# A nanobody against a YchJ-like protein from Simiduia

A tryptophan on one of the target's helices lies against an aromatic-rich stretch of the nanobody's CDR3 loop, in a site assembled from helices, strands and loops. The target is the YchJ-like middle NTF2-like domain-containing protein from Simiduia.

Target sequence: MLVESCPCCSGKSYAACCGPIHAGGAAASPETLMRSRFAAHALGLFDYILASWSDEARPAVDQAGLRDWLAAAQFGHLRVIAAQDDWVEFECWYKQNDQLEQLHDRSYFVHEHGHWRYHRSEAPRSKPSVPGRNDPCPCGSGKKHKKCCG

Starting nanobody: QLQLVESGGGLVQAGGSLRLSCTASGRTIAMGWFRQGPGKEREFVASIIWKLGDTYYADSVKGRFTISRDNAKNTLYLQMNSLKSEDTAVYYCAKLAYYFGYSQVYYPSAYTVWGKGTRVTVSS

In silico complex, binder last:
Amino acid sequence: MLVESCPCCSGKSYAACCGPIHAGGAAASPETLMRSRFAAHALGLFDYILASWSDEARPAVDQAGLRDWLAAAQFGHLRVIAAQDDWVEFECWYKQNDQLEQLHDRSYFVHEHGHWRYHRSEAPRSKPSVPGRNDPCPCGSGKKHKKCCG
Amino acid sequence: QLQLVESGGGLVQAGGSLRLSCTASGRTIAMGWFRQGPGKEREFVASIIWKLGDTYYADSVKGRFTISRDNAKNTLYLQMNSLKSEDTAVYYCAKLAYYFGYSQVYYPSAYTVWGKGTRVTVSS
């Protein structure tokens, strides 16, 4: 059991946040599910990630591509911008091939079989943030952005 | 390793049209077109979410290019109208590996299967 902060950037420990959900608990909301999906990517939890897709969307997932991405990417910071009924708008960062990438999305979720599931996305309506030079680097290194990826 | 094969490139006068195609195998969540002009980085052109049909375009091509797919033939298309000299590039089709968020469609690093490219030259 890890005693570290949850990779989903909620400010809670893993055990008090995404851990129970990864162990089979139901996420209480689309935001909680989205955070659990980000944490699962950071931790390489392949089976959880697949199961987190809706029944309709899951067959289209390129499983080999997902495995390659999980092996190559180093997931950093997640910021939830807004969340309501069945959607979450967020941005996150990951590092791949020594390049910092930013994802910015509005994800939609469905509730099926007692569980929230990721279903589809559309373009976000907010503007993506630009990390400040003296902010902690969103790659998660613990360094200021200007001294890391900036 | 599976590769995608583009076709339909060629020489065309400014203002003309071309249609690119790309045949894929297997299932995919999204496919896209990228291009690389002389001395430039590879840049996003357009993408489509395969099942849902949602489309995304770079600002420089909106209104002129149309991405589409034929699900039965597993083929991706790019209709390019009103071509300009700045559209001259090698065009690549690519298959998106995974989809945490739709901003991934814009990033070459999110695509794991790439075609060899087809050259489009727009003469003035």

Every structure and binding effect described here is inferred by computation, and none has been observed experimentally. Numbering runs sequentially along each chain, without an antibody scheme.

That tryptophan is Trp69, met by binder Tyr98, Phe100 and Gln104. CDR1 lies near target Ala60, and CDR2 near target Glu56 and Arg120. Each round mutates the incumbent, the best design so far, and is judged against it.

## The aromatic core around Trp69

Round 1 combines Y56M and F100D. Binder Tyr56 only grazes target Ser121 and Glu122, while Phe100 nestles among target Phe38, His41, Trp69, Phe90 and Leu103. The predicted effect is negative, and the variant cannot be placed reliably. Burying a carboxylate in this largely hydrophobic pocket is the likelier cost, though the mutations are not separated.

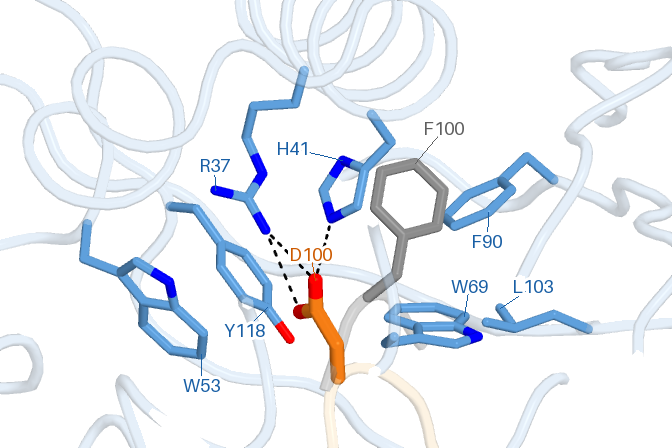
F100D, with the old side chain gray, the new one orange, and target residues including His41, Trp69 and Phe90 blue. Dashes in these pictures mark polar contacts in a single prediction; the text follows the consensus of the predictions, so the two can differ.

In round 2, I29W accompanies Y98F. Binder Ile29 rests on target Trp53, Ala60 and Val61. Tyr98 hydrogen-bonds to target His41 and Trp53 and also contacts Ile49, Val61, Leu66 and Trp69. The pair is predicted to diminish binding. No dependable complex emerges, so either the missing hydroxyl or crowding by the new indole could be responsible.

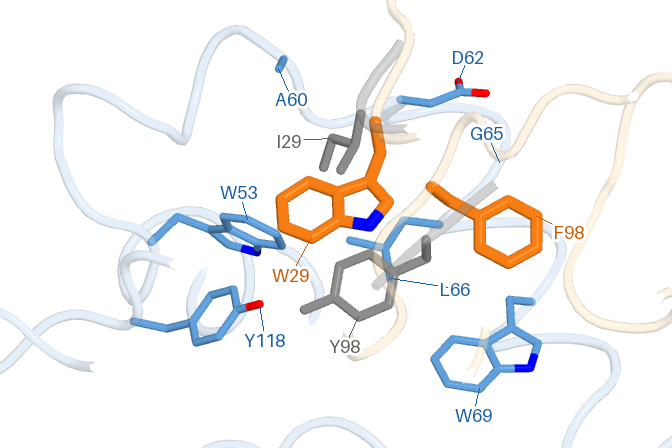
Y98F and I29W laid onto the earlier pose, near target Trp53, Ala60 and Trp69.

Round 3 makes Q104G alone, where the binder's glutamine lies against target Trp69 and Leu103. This is predicted to be damaging, and the binding mode becomes uncertain. Glycine presumably uncovers those side chains and may also loosen CDR3.

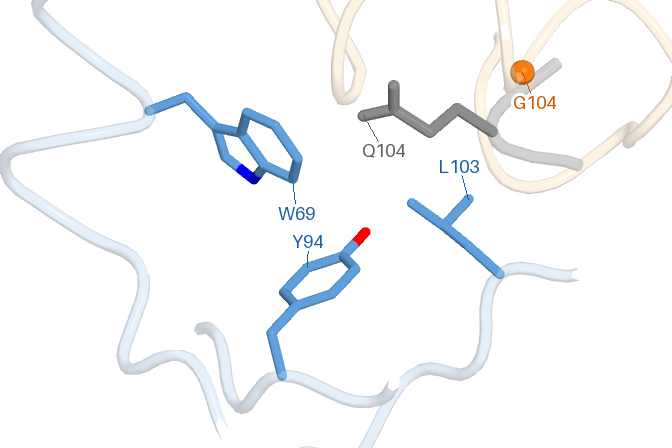
Q104G beside target Trp69, Tyr94 and Leu103.

Round 4 pairs Y98M with Y107S. Binder Tyr98 bridges target His41 and Trp53, while Tyr107 leans on target Gln102 and Leu103 and hydrogen-bonds to the Gln102 backbone. Predicted binding diminishes, with no trustworthy arrangement to inspect. Losing both rings probably costs packing as well as well-placed hydroxyls.

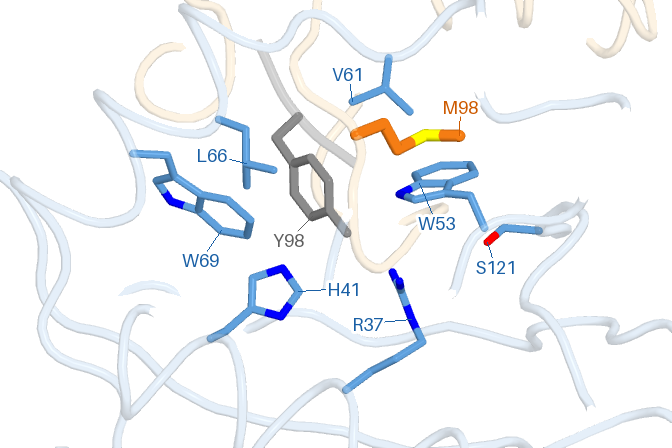
Y98M among target His41, Trp53, Leu66 and Trp69.

F100P and Q104E, in round 5, replace binder residues that both touch target Trp69 and Leu103. The predicted effect is strongly negative, and the complex is poorly defined. Proline may distort the loop and underfill the pocket, while glutamate would bring charge to a nonpolar surface.

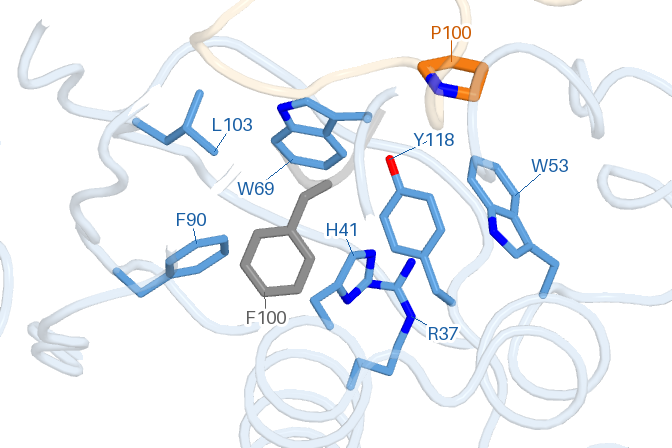
F100P laid onto the earlier pose, with target His41, Trp69, Phe90 and Leu103.

## The rim: target Tyr94, Pro59 and Arg120

Round 6 introduces A110W at a CDR3 alanine that just brushes target Tyr94. The mutation is predicted to be damaging. The modelled nanobody finds no convincing position, perhaps because there is too little room here for an indole.

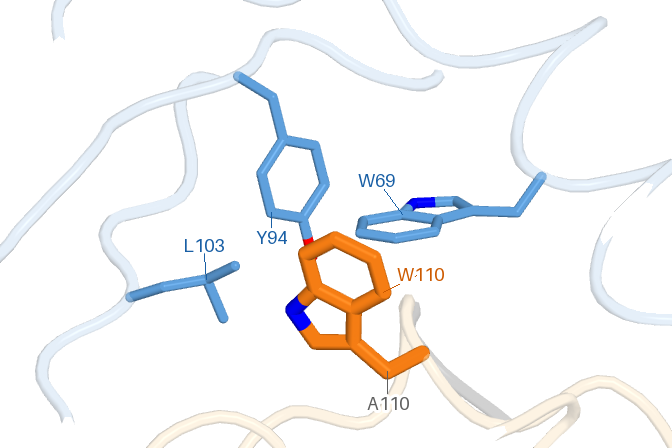
A110W laid onto the earlier pose, near target Trp69, Tyr94 and Leu103.

Round 7 introduces R27S at a CDR1 arginine that hydrogen-bonds to the backbone of target Pro59. The mutation is predicted to boost binding and is carried forward. Ser27 only skims target Pro59 through Asp62, while binder Ser103 gains a main-chain hydrogen bond with the backbone of target His104. The local contacts do not explain the gain, though pinning down a flexible arginine may cost more than its bond returns.

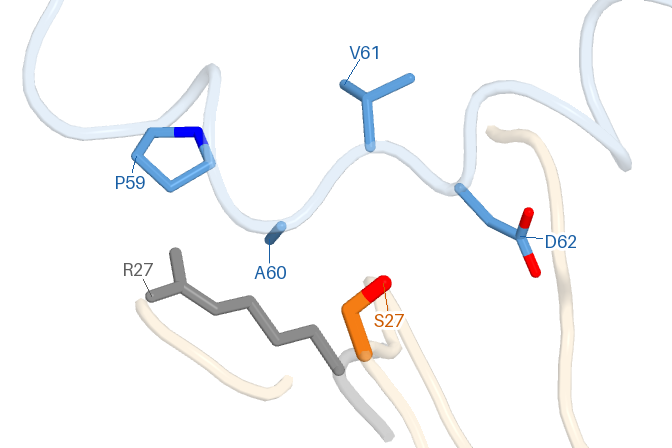
R27S alongside target Pro59, Ala60, Val61 and Asp62.

D54I, in round 8, replaces a CDR2 aspartate that forms a salt bridge with target Arg120. It is predicted to diminish binding sharply, leaving no credible model of the complex. Isoleucine cannot pair with arginine, and since this mutation stands alone, the charge pair looks important.

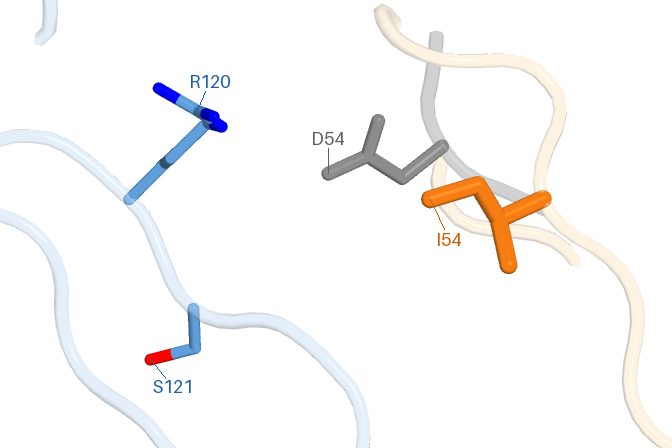
D54I next to target Arg120 and Ser121.

## The core and its flanking loops

Round 9 brings A97P and Y102V into CDR3. In the incumbent, Ala97 touches target Asp62, while Tyr102 lies along target Asp105 and Glu122 through Pro124, its backbone hydrogen-bonded to Asp105. The predicted effect is strongly positive, and both mutations are kept.

Pro97 makes a backbone-to-backbone hydrogen bond with target Asp62 and also contacts Gly65. Val102 retains the Asp105 bond and settles against target Ser121 and Ala123. Binder Tyr56 and Tyr99 gain contact with target Ala123 and Tyr118, respectively. Against that, binder Phe100 leaves target Leu103, the main-chain bond from round 7 goes, and binder Lys62 approaches the like-charged target Arg125. Proline and β-branched valine may preorganize the loop, but their shares cannot be separated.

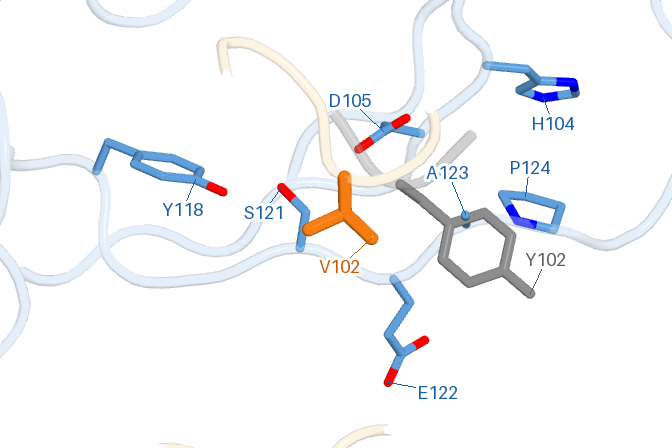
Y102V with target Asp105 and Ser121 through Pro124.

Round 10 combines I29N and Q104G. Binder Ile29 covers target Trp53 and Ala60, and Gln104 covers target Trp69 and Leu103. Together the mutations are predicted to be severely damaging. Neither new residue holds a lasting contact, and the nanobody shifts. Binder Phe100 regains target Leu103 and Lys62 moves away from target Arg125, but Lys51 loses its hydrogen bond to target Glu56, and Asp54 its salt bridge. Removing packing on separate loops seems to unseat CDR2 as well.

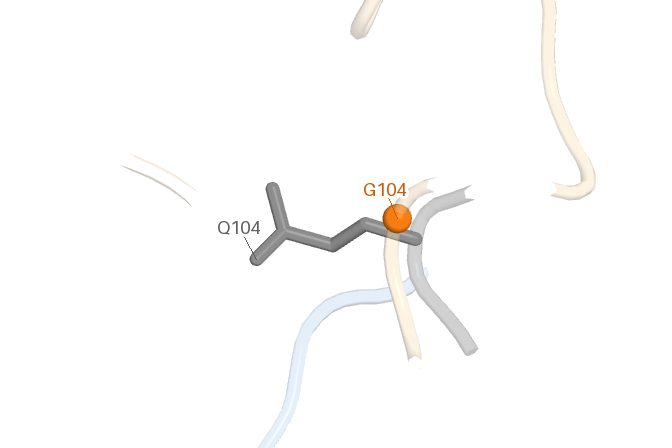
Q104G with the old binder laid onto the new pose and no target residue close enough to draw.

In round 11 the mutations are F100P and V102F. Binder Phe100 now sits among target Arg37, Phe38, His41, Trp69, Phe90 and Cys92, with Val102 against target Ser121 and Ala123 and bonded to Asp105. Predicted binding diminishes greatly, and the placement is unreliable. The echo of round 5 casts suspicion on proline at 100, although neither round isolates it.

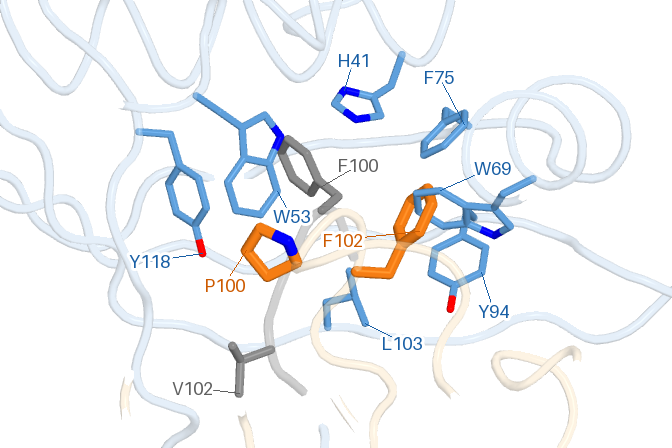
F100P and V102F laid onto the earlier pose, near target His41, Trp53, Trp69 and Leu103.

Round 12 joins L52W to F100L. Binder Leu52 touches target Arg120, and Phe100 occupies the pocket beside target Trp69. This combination is predicted to be advantageous and becomes the incumbent.

Trp52 spreads across target Glu56, His119 and Arg120, while Leu100 contacts target Phe38, His41, Trp69 and Leu103. Binder Lys51 and Tyr98 give up their hydrogen bonds to the target's Glu56 backbone and Trp53, respectively, and binder Lys62 is no longer near target Arg125. The broad indole plausibly adds packing while leucine keeps the pocket hydrophobic, but either could drive the gain.

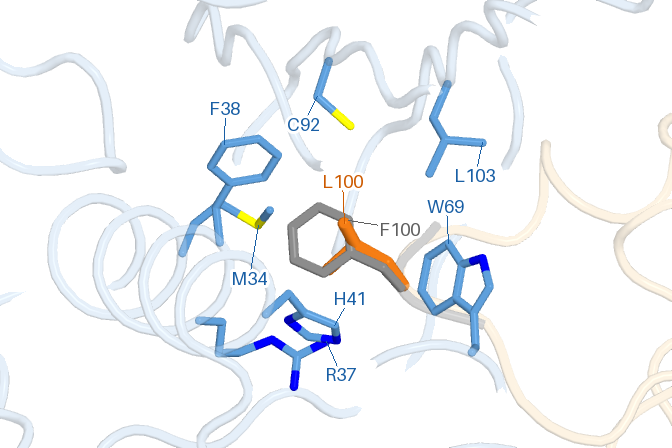
F100L among target Phe38, His41, Trp69 and Leu103.

## The His104 strand and the surrounding contacts

Round 13 changes neighbours in CDR3 with S103Y and Q104I. Binder Ser103 hydrogen-bonds to the target's His104 backbone and to Asp105, and Gln104 still lies on target Trp69 and Leu103. Here the predicted effect is negative.

Ile104 keeps the glutamine's partners, whereas Tyr103 trades the serine's hydrogen bonds for packing against target His104, Ala123 and Pro124. Binder Val102 moves from target Glu122 and Ala123 onto Asp105. Binder Ser109 loses its hydrogen bond to target Glu101, though Tyr99 gains one to target Tyr118. The disrupted polar network is the likeliest cost.

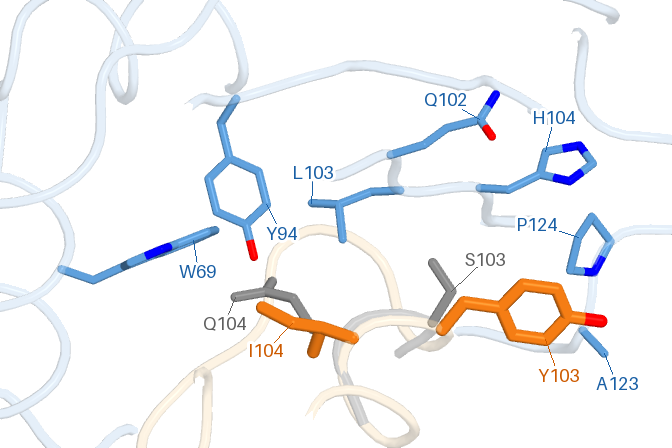
S103Y and Q104I near target Trp69, Leu103, His104 and Pro124.

Round 14 makes I29V and Y56D, where binder Ile29 meets target Trp53 and Ala60, and Tyr56 meets target Ala123. The pair is predicted to be tolerated, with essentially no change, so the incumbent stays. Val29 contacts target Ala60 and Val61, and both it and binder Thr28 form main-chain hydrogen bonds with the Ala60 backbone. Asp56 has no persistent partner, so gains in CDR1 may offset the lost packing.

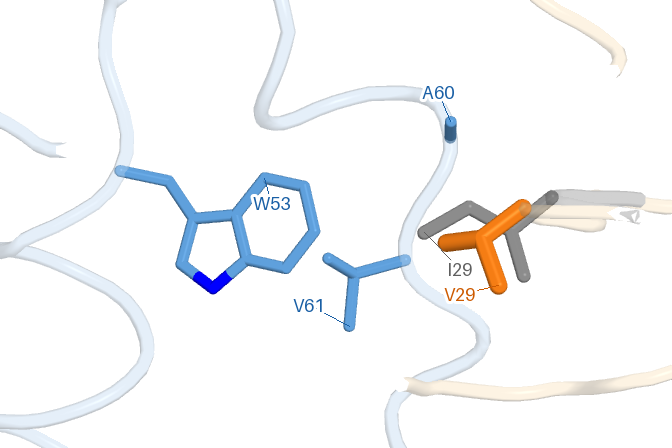
I29V beside target Trp53, Ala60 and Val61.

L100V and S103K make up round 15. Binder Leu100 sits in the pocket by target Phe38 and Trp69, and Ser103 bonds to target His104 and Asp105. The mutations are predicted to be highly damaging, and no reliable geometry results. Valine may be too short for the pocket, and lysine too long to reproduce the serine's bonds.

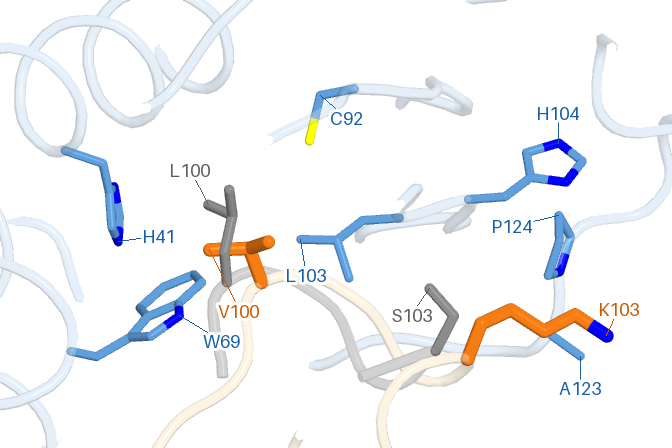
L100V and S103K with target His41, Trp69, Leu103 and His104.

## The whole interface

The best design is that of round 12, carrying R27S, L52W, A97P, F100L and Y102V. Its predicted binding is far better than the start's, and its interface is modelled with confidence.

Final nanobody: QLQLVESGGGLVQAGGSLRLSCTASGSTIAMGWFRQGPGKEREFVASIIWKWGDTYYADSVKGRFTISRDNAKNTLYLQMNSLKSEDTAVYYCAKLPYYLGVSQVYYPSAYTVWGKGTRVTVSS

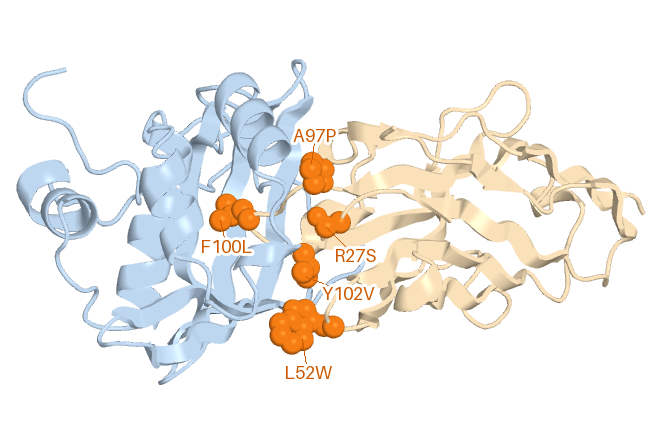
The final complex, with the target pale blue, the binder pale orange, and side chains that differ from the start as orange spheres.

The predictions favor a hydrophobic CDR3 core against target His41, Trp53 and Trp69, built from tyrosines at binder positions 98 and 99 and leucine at 100, with Gln104 covering target Trp69 and Leu103. They prefer compact, conformationally restricted residues at binder 97 and 102, at least as a pair. Along target Glu101 to Asp105 they favor hydrogen-bonding partners, supplied by binder Ser103, Tyr107 and Ser109. In CDR2, an acid at 54 and a broad aromatic at 52 suit target Arg120, while CDR1 does well with serine at 27 and a branched aliphatic residue at 29.

The clearest things to avoid in the binder, each tested alone, are isoleucine in place of Asp54, glycine at 104 and tryptophan at 110. With less certainty, because they come from paired mutations, the predictions also disfavor replacing Tyr98, putting aspartate, proline or valine at 100, enlarging Ser103, and placing tryptophan or asparagine at 29.